Fitting a nanobody to a helical face of ClpS

How does a binder cover an exposed tryptophan while accommodating the charged side chains around it? That is the problem posed by a helical patch on the ATP-dependent Clp protease adaptor ClpS from a Flavobacteriales bacterium, where aromatic rings lie among lysines and glutamates.

Target sequence: MFVSDIKQNTKVKTKTKSTQDISARIILFNDEWHTFEEVIDQIILATGYRTAKAQAKTWEVHTKGKSTIYSGDLHKCLNISCILEKIGLSTEVQY

Starting nanobody: QVQLQESGGGLVQAGDSLRLSCAASGRTSRIYAMGWFRQAPGKEREFVAGISLRDGEAHYADFVKGRFTISRDNVKNTVYLQMNSLKPEDTAVYYCAALDSDLDDSDDDEGFYWGQGTQVTVSS

Predicted starting complex, target first:
Amino acid sequence: MFVSDIKQNTKVKTKTKSTQDISARIILFNDEWHTFEEVIDQIILATGYRTAKAQAKTWEVHTKGKSTIYSGDLHKCLNISCILEKIGLSTEVQY
Amino acid sequence: QVQLQESGGGLVQAGDSLRLSCAASGRTSRIYAMGWFRQAPGKEREFVAGISLRDGEAHYADFVKGRFTISRDNVKNTVYLQMNSLKPEDTAVYYCAALDSDLDDSDDDEGFYWGQGTQVTVSS
């Protein structure tokens, strides 16, 4: 019988959008010169999170030394990083 | 899984004290901090106090102003919130929260375990 090993795949093409961007995450690090309130406000500005989530992330940063603020699209991670760093916070985008 | 059980809420008058407790059970070995949030009717949930289970360092929201004290008992996996000089604006549901180190490194949304809450009502 026939064995269709290769072949044929003529159709692929194209059409799949390669819009699957790189999955990334943005990490915020603790420092000793920003207040709790300054960090909370900046997280809200950068992410649009509700206050309780931003408070939780800030508490995590100060307790663990760092927190992953958002995981997902690389472009969004870079935008969040830019906004957080406007007041001198230290961040890292990992992908 | 971790479960958090709050207790100690109730109805009191302005100026009174209450002590809230939160006991953690389940897989607690990775919990590194526990604390309290509160939510008053019509408002967002807000941080009240938190304590590191590693070194006991505590953090308080500005509105606490020394009226509340968080403490821990690592043997019982329990944290306490001593609330003194209560005011009507302290009326809220108080939620225990626990930070788990494994949740921090993933794509998890919150990174927290939450209790069901305990009502504190302060009448004038």

All structures and binding outcomes here are computational estimates, and none has been measured. Numbering runs sequentially along each chain, without an antibody scheme. Replaced residues always belong to the binder, whose variable loops are CDR1, CDR2 and CDR3.

Initially, binder Ala33, Phe37, Phe47, Leu99 and Phe112 surround target Trp59, while binder Tyr32 hydrogen-bonds to target Glu60. Each round modifies the best design so far, called the reference, and is compared with it.

Round 1. What happens with leucine in place of Ala33 and lysine in place of Arg54? Ala33 in CDR1 rests against target Trp59, while Arg54 in CDR2 has no steady partner.

Prediction: Binding is essentially unchanged in silico, so the reference stays. Leucine reaches target Thr63 as well as Trp59, but the pose shifts and binder Tyr32 loses that threonine. Gains and losses may cancel.

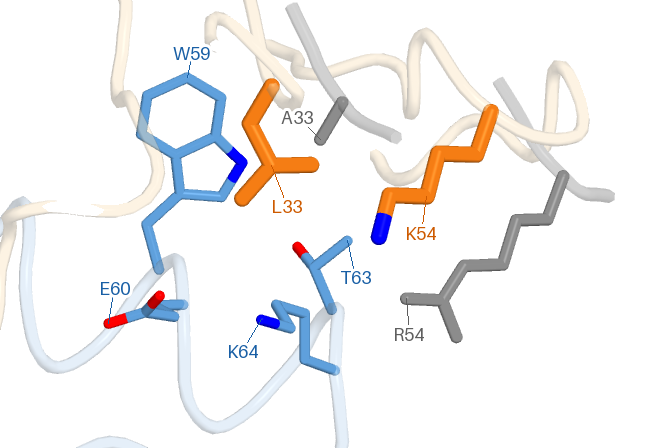
Leucine at 33 and lysine at 54 with target Trp59, Glu60, Thr63 and Lys64; old side chains are gray, new ones orange and target residues blue. Each close-up shows one of several predicted models, with close polar atoms joined by dashes; the text counts only contacts that most of the models share.

Round 2. What about glycine in place of Ala33, phenylalanine in place of Met34, valine in place of Gly35 and glutamate in place of His59? The first three, in CDR1, touch or graze target Trp59. Binder His59 in CDR2 meets target Phe36 and His62.

Prediction: The variant underperforms in silico and cannot be placed reliably. Crowding near the tryptophan or loss of the histidine's contacts could be responsible.

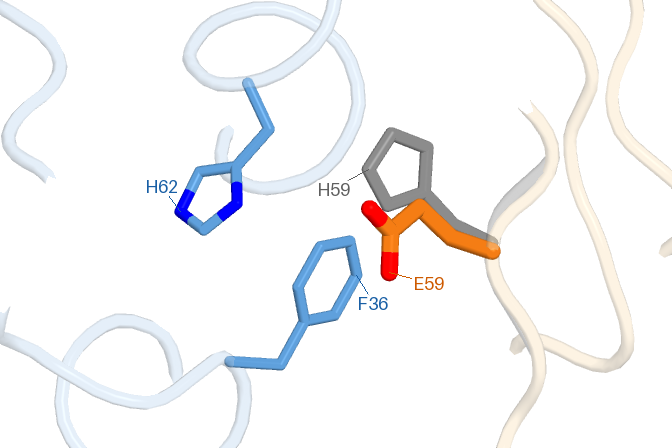
Glutamate at 59, overlaid on the reference pose, with target Phe36 and His62.

Round 3. How does the binder fare with arginine in place of Ser52 and proline in place of Glu110? Ser52 in CDR2 brushes target Thr63, and Glu110 in CDR3 brushes target Lys53.

Prediction: The pair is predicted to strengthen binding and is carried forward. Arginine lightly touches target His62 and Thr63, proline grazes target Lys53 and Ala56, and binder Glu57 gains a hydrogen bond to target His62. That bond or a stiffer CDR3 may contribute.

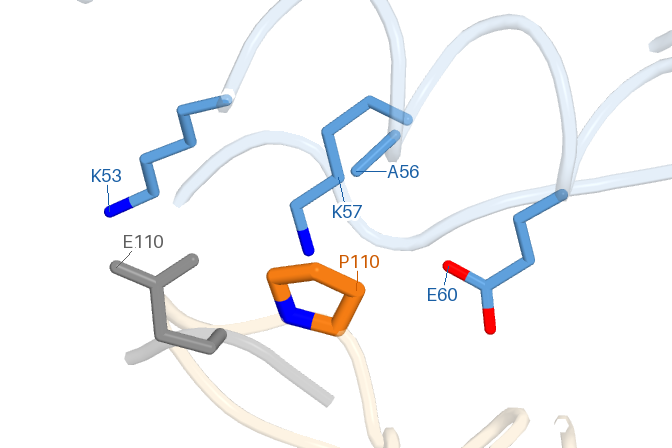
Proline at 110 with target Lys53, Ala56, Lys57 and Glu60.

Round 4. What follows from serine in place of Gly35 and arginine in place of Leu103? Gly35 just reaches target Trp59, while Leu103 in CDR3 makes no lasting contact.

Prediction: Computed binding holds level, and neither replacement is kept. Serine fits against target Trp59, but binder Phe37 loses that ring and binder Phe47 loses target Phe36, perhaps offsetting the gain.

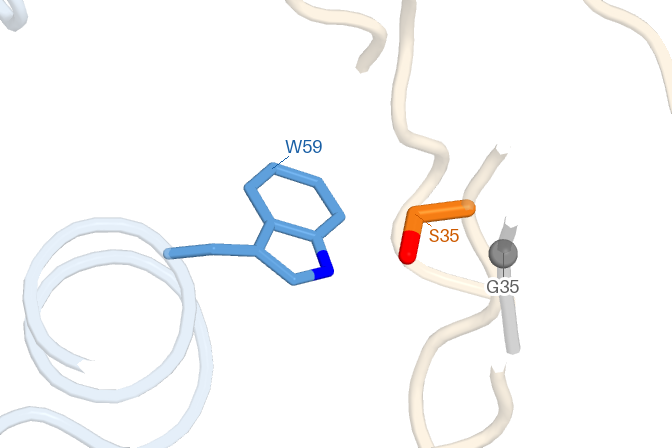
Serine at 35 with target Trp59.

Round 5. What happens with glutamate in place of both Gly50 and Asp100, phenylalanine in place of Leu99 and glycine in place of Asp104? Gly50 in CDR2 grazes target Trp59. In CDR3, Leu99 lies against that ring, Asp100 has no steady partner and Asp104 brushes target Lys64.

Prediction: Binding is expected to weaken sharply, and no dependable pose emerges. Added charge or bulk beside the tryptophan is a plausible cause.

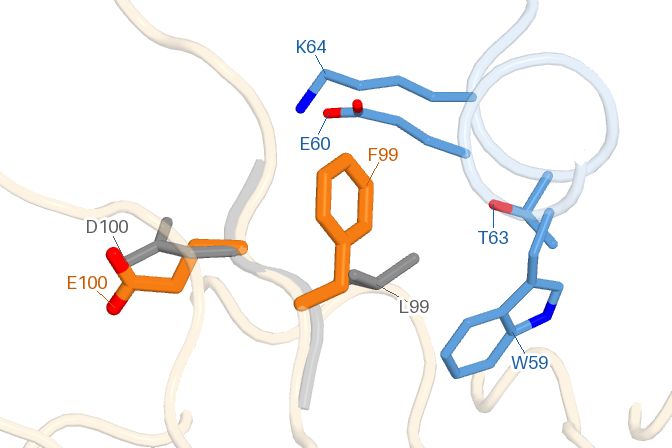
Phenylalanine at 99 and glutamate at 100, overlaid on the reference pose, with target Trp59, Glu60, Thr63 and Lys64.

Round 6. What about leucine in place of Gly35 and tryptophan in place of Leu99? Both old residues touch target Trp59, the glycine only faintly.

Prediction: This design underperforms in silico, with its placement uncertain. Although both new side chains are hydrophobic, together they may need more room than the target's ring leaves.

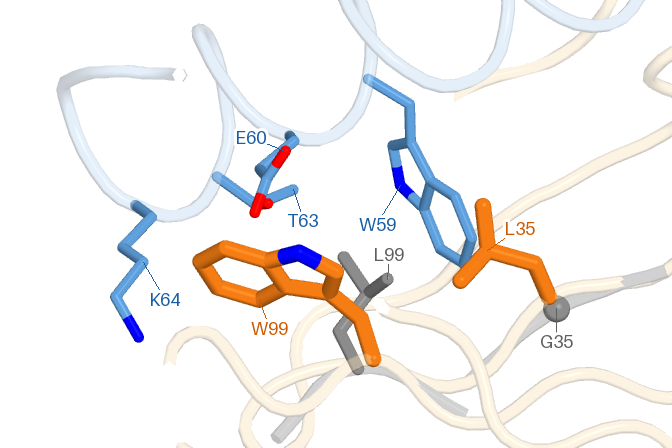
Tryptophan at 99 and leucine at 35, overlaid on the reference pose, with target Trp59, Glu60, Thr63 and Lys64.

Round 7. What is the effect of glutamate in place of both Tyr32 and Asp55? Tyr32 in CDR1 lies along target Thr63 and Lys64, while Asp55 in CDR2 makes no regular contact.

Prediction: The replacements are predicted to weaken binding, leaving no trustworthy pose. Glutamate could attract a lysine, but probably cannot supply the broad packing surface of a tyrosine ring.

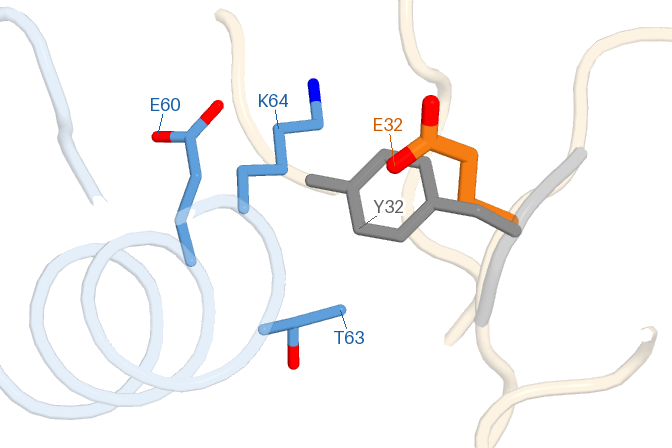
Glutamate at 32 with target Glu60, Thr63 and Lys64.

Round 8. What comes of tyrosine in place of Asp100 and glutamate in place of Pro110? Asp100 lacks a steady partner, and Pro110 skims target Lys53 and Ala56.

Prediction: The variant roughly matches the reference in silico and is set aside. Neither new residue engages the target steadily. In a shifted pose, binder Phe37 gains target Ala52 while binder His59 loses target His62. Since restoring glutamate is tolerated here, the proline seems dispensable.

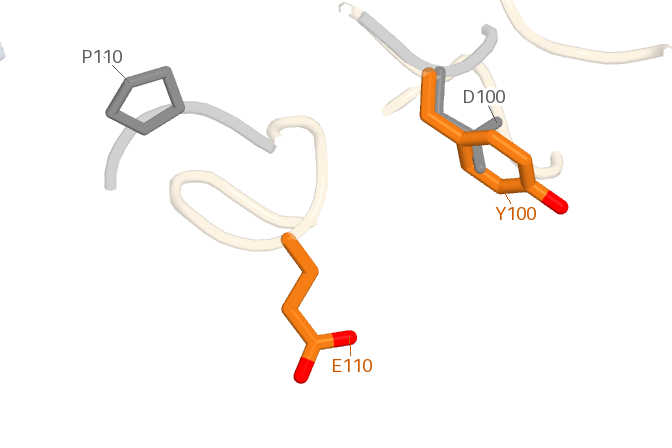
Glutamate at 110 and tyrosine at 100, with the old binder overlaid on the new pose and no target residue near enough to draw.

Round 9. How does the binder respond to leucine in place of Ala33 and lysine in place of Arg52? Ala33 contacts target Trp59, and Arg52 grazes target His62 and Thr63.

Prediction: Modelled binding weakens greatly, with no reliable pose. The same leucine is tolerated in round 1, which suggests either that arginine matters or that leucine fits poorly alongside the newer residues.

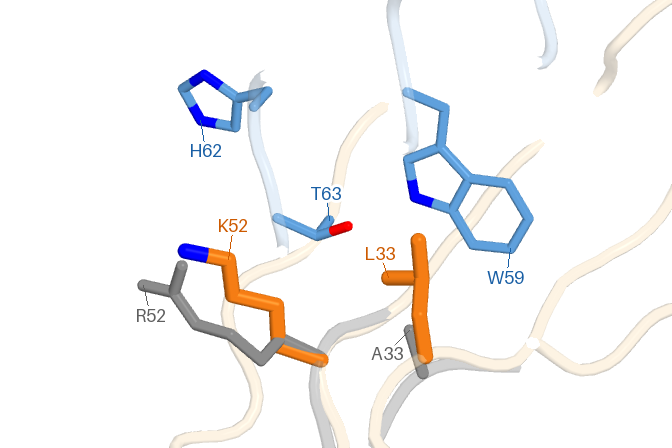
Leucine at 33 and lysine at 52, overlaid on the reference pose, with target Trp59, His62 and Thr63.

Round 10. What about glutamate in place of Asp107 and glutamine in place of Gly111, both in CDR3? Asp107 brushes target Ser71, and Gly111 has no consistent contact.

Prediction: Little changes in computed binding, so the reference stands. Glutamate approaches target Lys53 and Lys57, apparently too loosely for the opposite charges to help, and glutamine finds no steady partner.

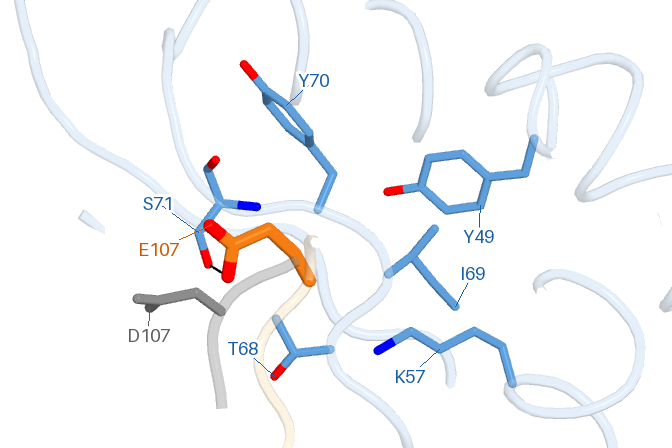
Glutamate at 107 with target Tyr49, Lys57, Thr68, Ile69, Tyr70 and Ser71.

Round 11. What happens with lysine in place of Asp109 and leucine in place of Phe112? In CDR3, Asp109 grazes target Lys53, while Phe112 sits against target Ala56 and Trp59.

Prediction: The variant outperforms the reference in silico and succeeds it. Lysine only skims target Lys53 and leucine only skims target Ala56, though binder Leu99 gains contact with target Glu60. These contacts do not readily explain the improvement.

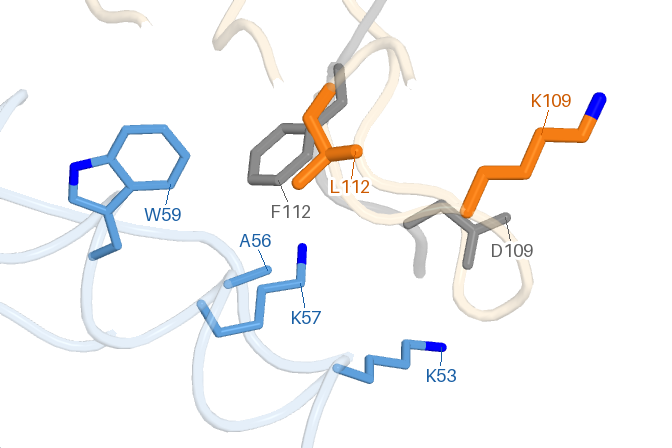
Leucine at 112 and lysine at 109 with target Lys53, Ala56, Lys57 and Trp59.

Round 12. What follows from aspartate in place of Tyr32, arginine in place of Ser106, proline in place of Asp107 and phenylalanine in place of Leu112? Tyr32 covers target Thr63 and Lys64. Ser106 and Leu112 brush target Lys53 and Ala56, respectively. Asp107 touches target Tyr70 and makes a backbone hydrogen bond to target Lys53.

Prediction: The combination underperforms badly in silico and has no settled pose. Losing the tyrosine, or bringing arginine near a target lysine, may be costly.

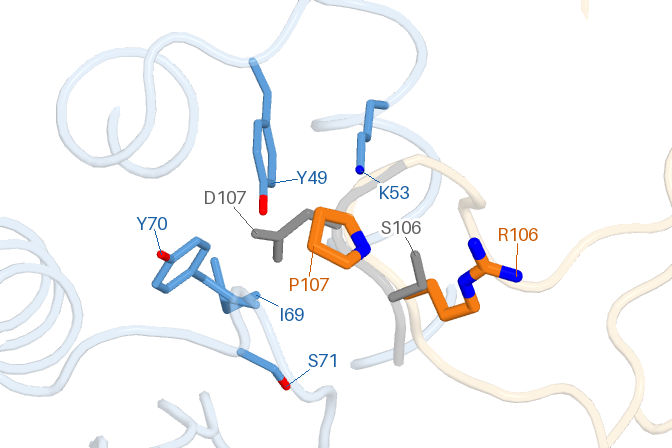
Proline at 107 and arginine at 106 with target Tyr49, Lys53, Ile69, Tyr70 and Ser71.

Round 13. What about phenylalanine in place of Leu99 and aspartate in place of Ser106? Leu99 nestles against target Trp59 and Glu60, while Ser106 just reaches target Lys53.

Prediction: Binding is predicted to weaken severely, and the pose is unresolved. As in rounds 5 and 6, an aromatic ring at binder position 99 may be too bulky.

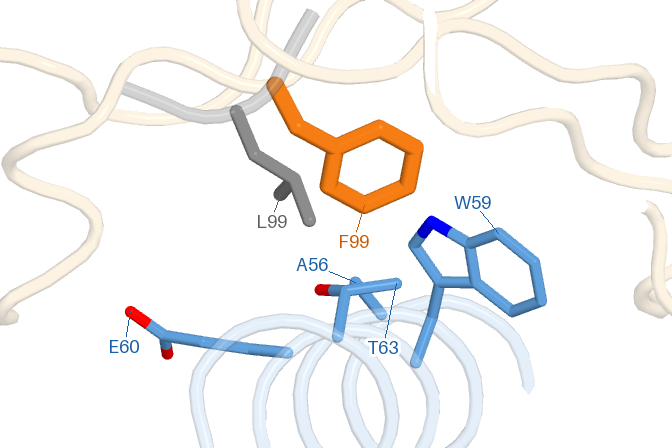
Phenylalanine at 99 with target Ala56, Trp59, Glu60 and Thr63.

Round 14. What is the effect of lysine in place of Ala33 and alanine in place of Glu57? Ala33 adjoins target Trp59, and Glu57 in CDR2 now only grazes target His62.

Prediction: Computed binding weakens steeply, without a credible pose. A long, charged side chain may suit the tryptophan's surroundings poorly, although losing the glutamate could also matter.

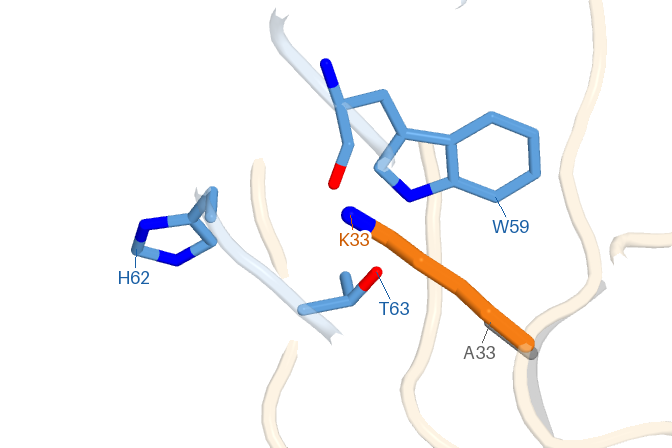
Lysine at 33, overlaid on the reference pose, with target Trp59, His62 and Thr63.

Round 15. What comes of glycine in place of Ala33, threonine in place of Ser106 and proline in place of both Ser101 and Asp107? Ala33 meets target Trp59, Ser101 has no steady partner and Ser106 brushes target Lys53. Asp107 bonds to that lysine through its backbone and touches target Tyr70.

Prediction: This design outperforms in silico and becomes the reference. Threonine now supplies the backbone hydrogen bond to target Lys53. Glycine grazes target Trp59 and Thr63, and prolines 101 and 107 skim target Lys64 and Lys53, respectively. Binder Leu99, Asp105 and Leu112 gain packing against target Thr63, Lys53 and Trp59, in that order. The prolines may hold CDR3 in a better-fitting shape, but no replacement is isolated.

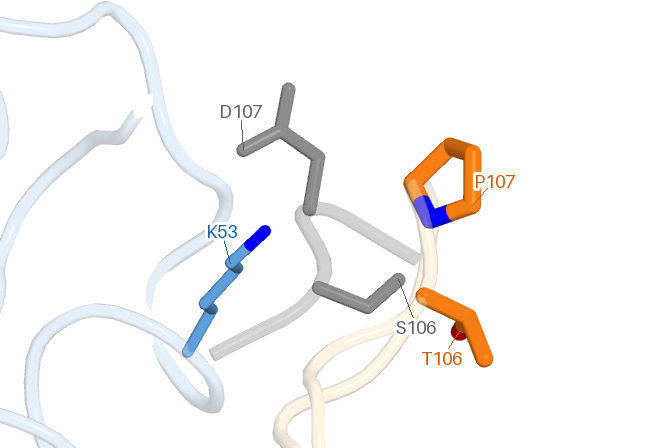
Proline at 107 and threonine at 106 with target Lys53, the old binder overlaid on the new pose.

Round 16. What happens with arginine in place of Tyr32, phenylalanine in place of Ala97, tyrosine in place of Asp108 and aspartate in place of Pro110? Tyr32 hydrogen-bonds to target Glu60 and covers target Thr63 and Lys64. In CDR3, Ala97 meets target Trp59, Asp108 has no lasting contact and Pro110 rests on target Lys53 and Ala56.

Prediction: The set is expected to weaken binding greatly, and no reliable arrangement appears. Removing the tyrosine and crowding the tryptophan are both reasonable suspects.

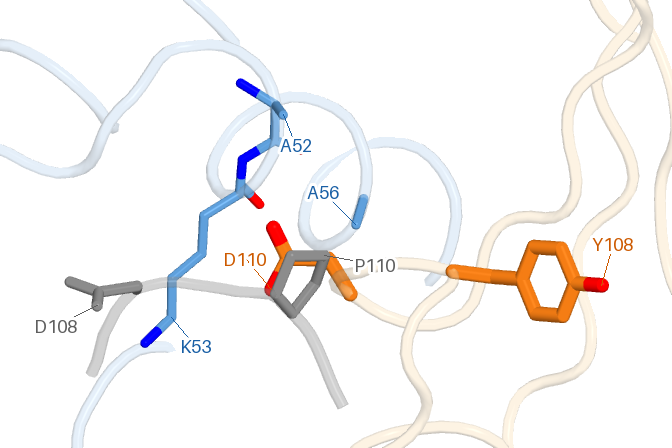
Aspartate at 110 and tyrosine at 108 with target Ala52, Lys53 and Ala56.

Round 17. What about phenylalanine in place of Ile51, lysine in place of Arg52, aspartate in place of His59 and serine in place of Leu99? Ile51 grazes target Trp59, Arg52 hydrogen-bonds to the backbone of target Thr63, and binder His59 touches target Phe36. Leu99 spans target Trp59, Glu60 and Thr63.

Prediction: The variant underperforms by a wide margin in silico and cannot be positioned with confidence. It probably gives up several supports at once, including leucine's nonpolar packing.

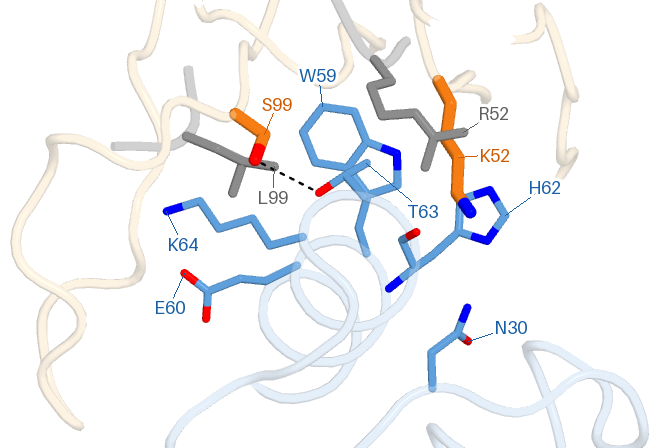
Serine at 99 and lysine at 52 with target Asn30, Trp59, Glu60, His62, Thr63 and Lys64.

Round 18. How does the binder fare with valine in place of Tyr32, phenylalanine in place of Gly35, serine in place of Leu99 and glutamate in place of Lys109? Tyr32 and Leu99 together cover target Trp59, Glu60, Thr63 and Lys64. Gly35 brushes target Trp59, and Lys109 brushes target Lys53.

Prediction: Much weaker binding is computed, with no clear pose. Shrinking two well-packed side chains while enlarging the glycine likely spoils the fit.

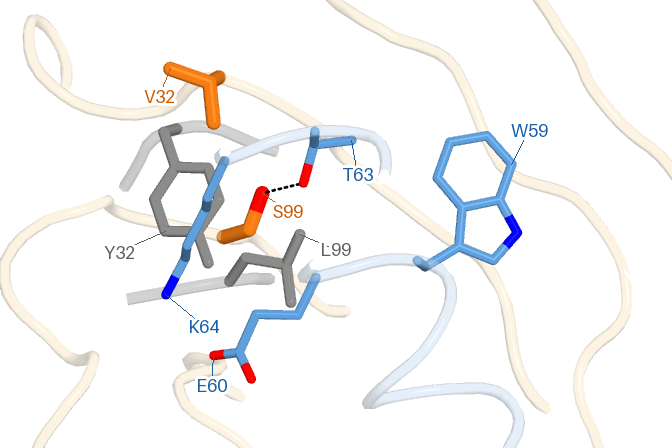
Serine at 99 and valine at 32 with target Trp59, Glu60, Thr63 and Lys64.

Round 19. What follows from asparagine in place of Tyr32 and glutamate in place of Asp105? Tyr32 engages target Glu60, Thr63 and Lys64. Asp105 in CDR3 touches target Lys53 and forms a salt bridge with target Lys57.

Prediction: The pair is predicted to weaken binding greatly, and the pose shifts. Asparagine keeps only target Thr63, hydrogen-bonding to its backbone. Glutamate forms a salt bridge with target Lys64, touches target Ser67 and hydrogen-bonds to target Thr68, but sits near the like charge of target Glu60. Binder Phe47 also loses its hold on target Gln55. The new bonds apparently fail to repay these costs.

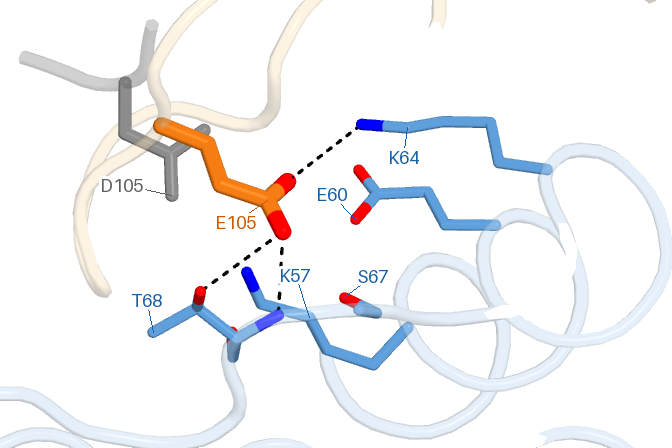
Glutamate at 105 with target Lys57, Glu60, Lys64, Ser67 and Thr68, the old binder overlaid on the new pose.

The best design is the one from round 15, which far outperforms the start in silico and has a confidently modelled interface. It carries Arg52 and Pro110 from round 3, Lys109 and Leu112 from round 11, and Gly33, Pro101, Thr106 and Pro107 from round 15.

Final nanobody: QVQLQESGGGLVQAGDSLRLSCAASGRTSRIYGMGWFRQAPGKEREFVAGIRLRDGEAHYADFVKGRFTISRDNVKNTVYLQMNSLKPEDTAVYYCAALDPDLDDTPDKPGLYWGQGTQVTVSS

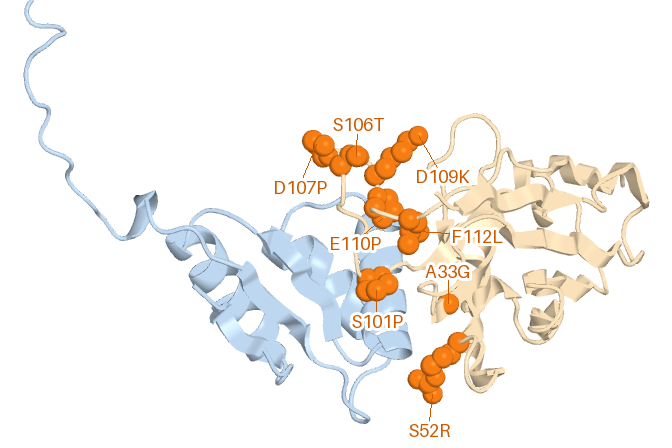
The whole final complex, with the target pale blue, the binder pale orange and side chains that differ from the start as orange spheres.

The predictions favor a snug nonpolar enclosure for target Trp59, built from the binder's framework residues Phe37 and Phe47 and its CDR3 residues Ala97, Leu99 and Leu112, with small side chains at binder positions 33 and 35. Around it, they favor binder Tyr32 against target Glu60, Thr63 and Lys64, binder Arg52 bonded to the backbone of target Thr63, and binder His59 against target Phe36. A proline-rich CDR3 presents Asp105 to target Lys57 and the backbone of Thr106 to target Lys53.

The predictions disfavor designs that replace binder Tyr32, put an aromatic residue or serine at position 99, exchange Arg52 for lysine, or push large rings or charges toward the target's tryptophan. Because every round combines replacements, these preferences remain inferences. Additional contacts alone do not assure stronger predicted binding, especially when they displace existing ones.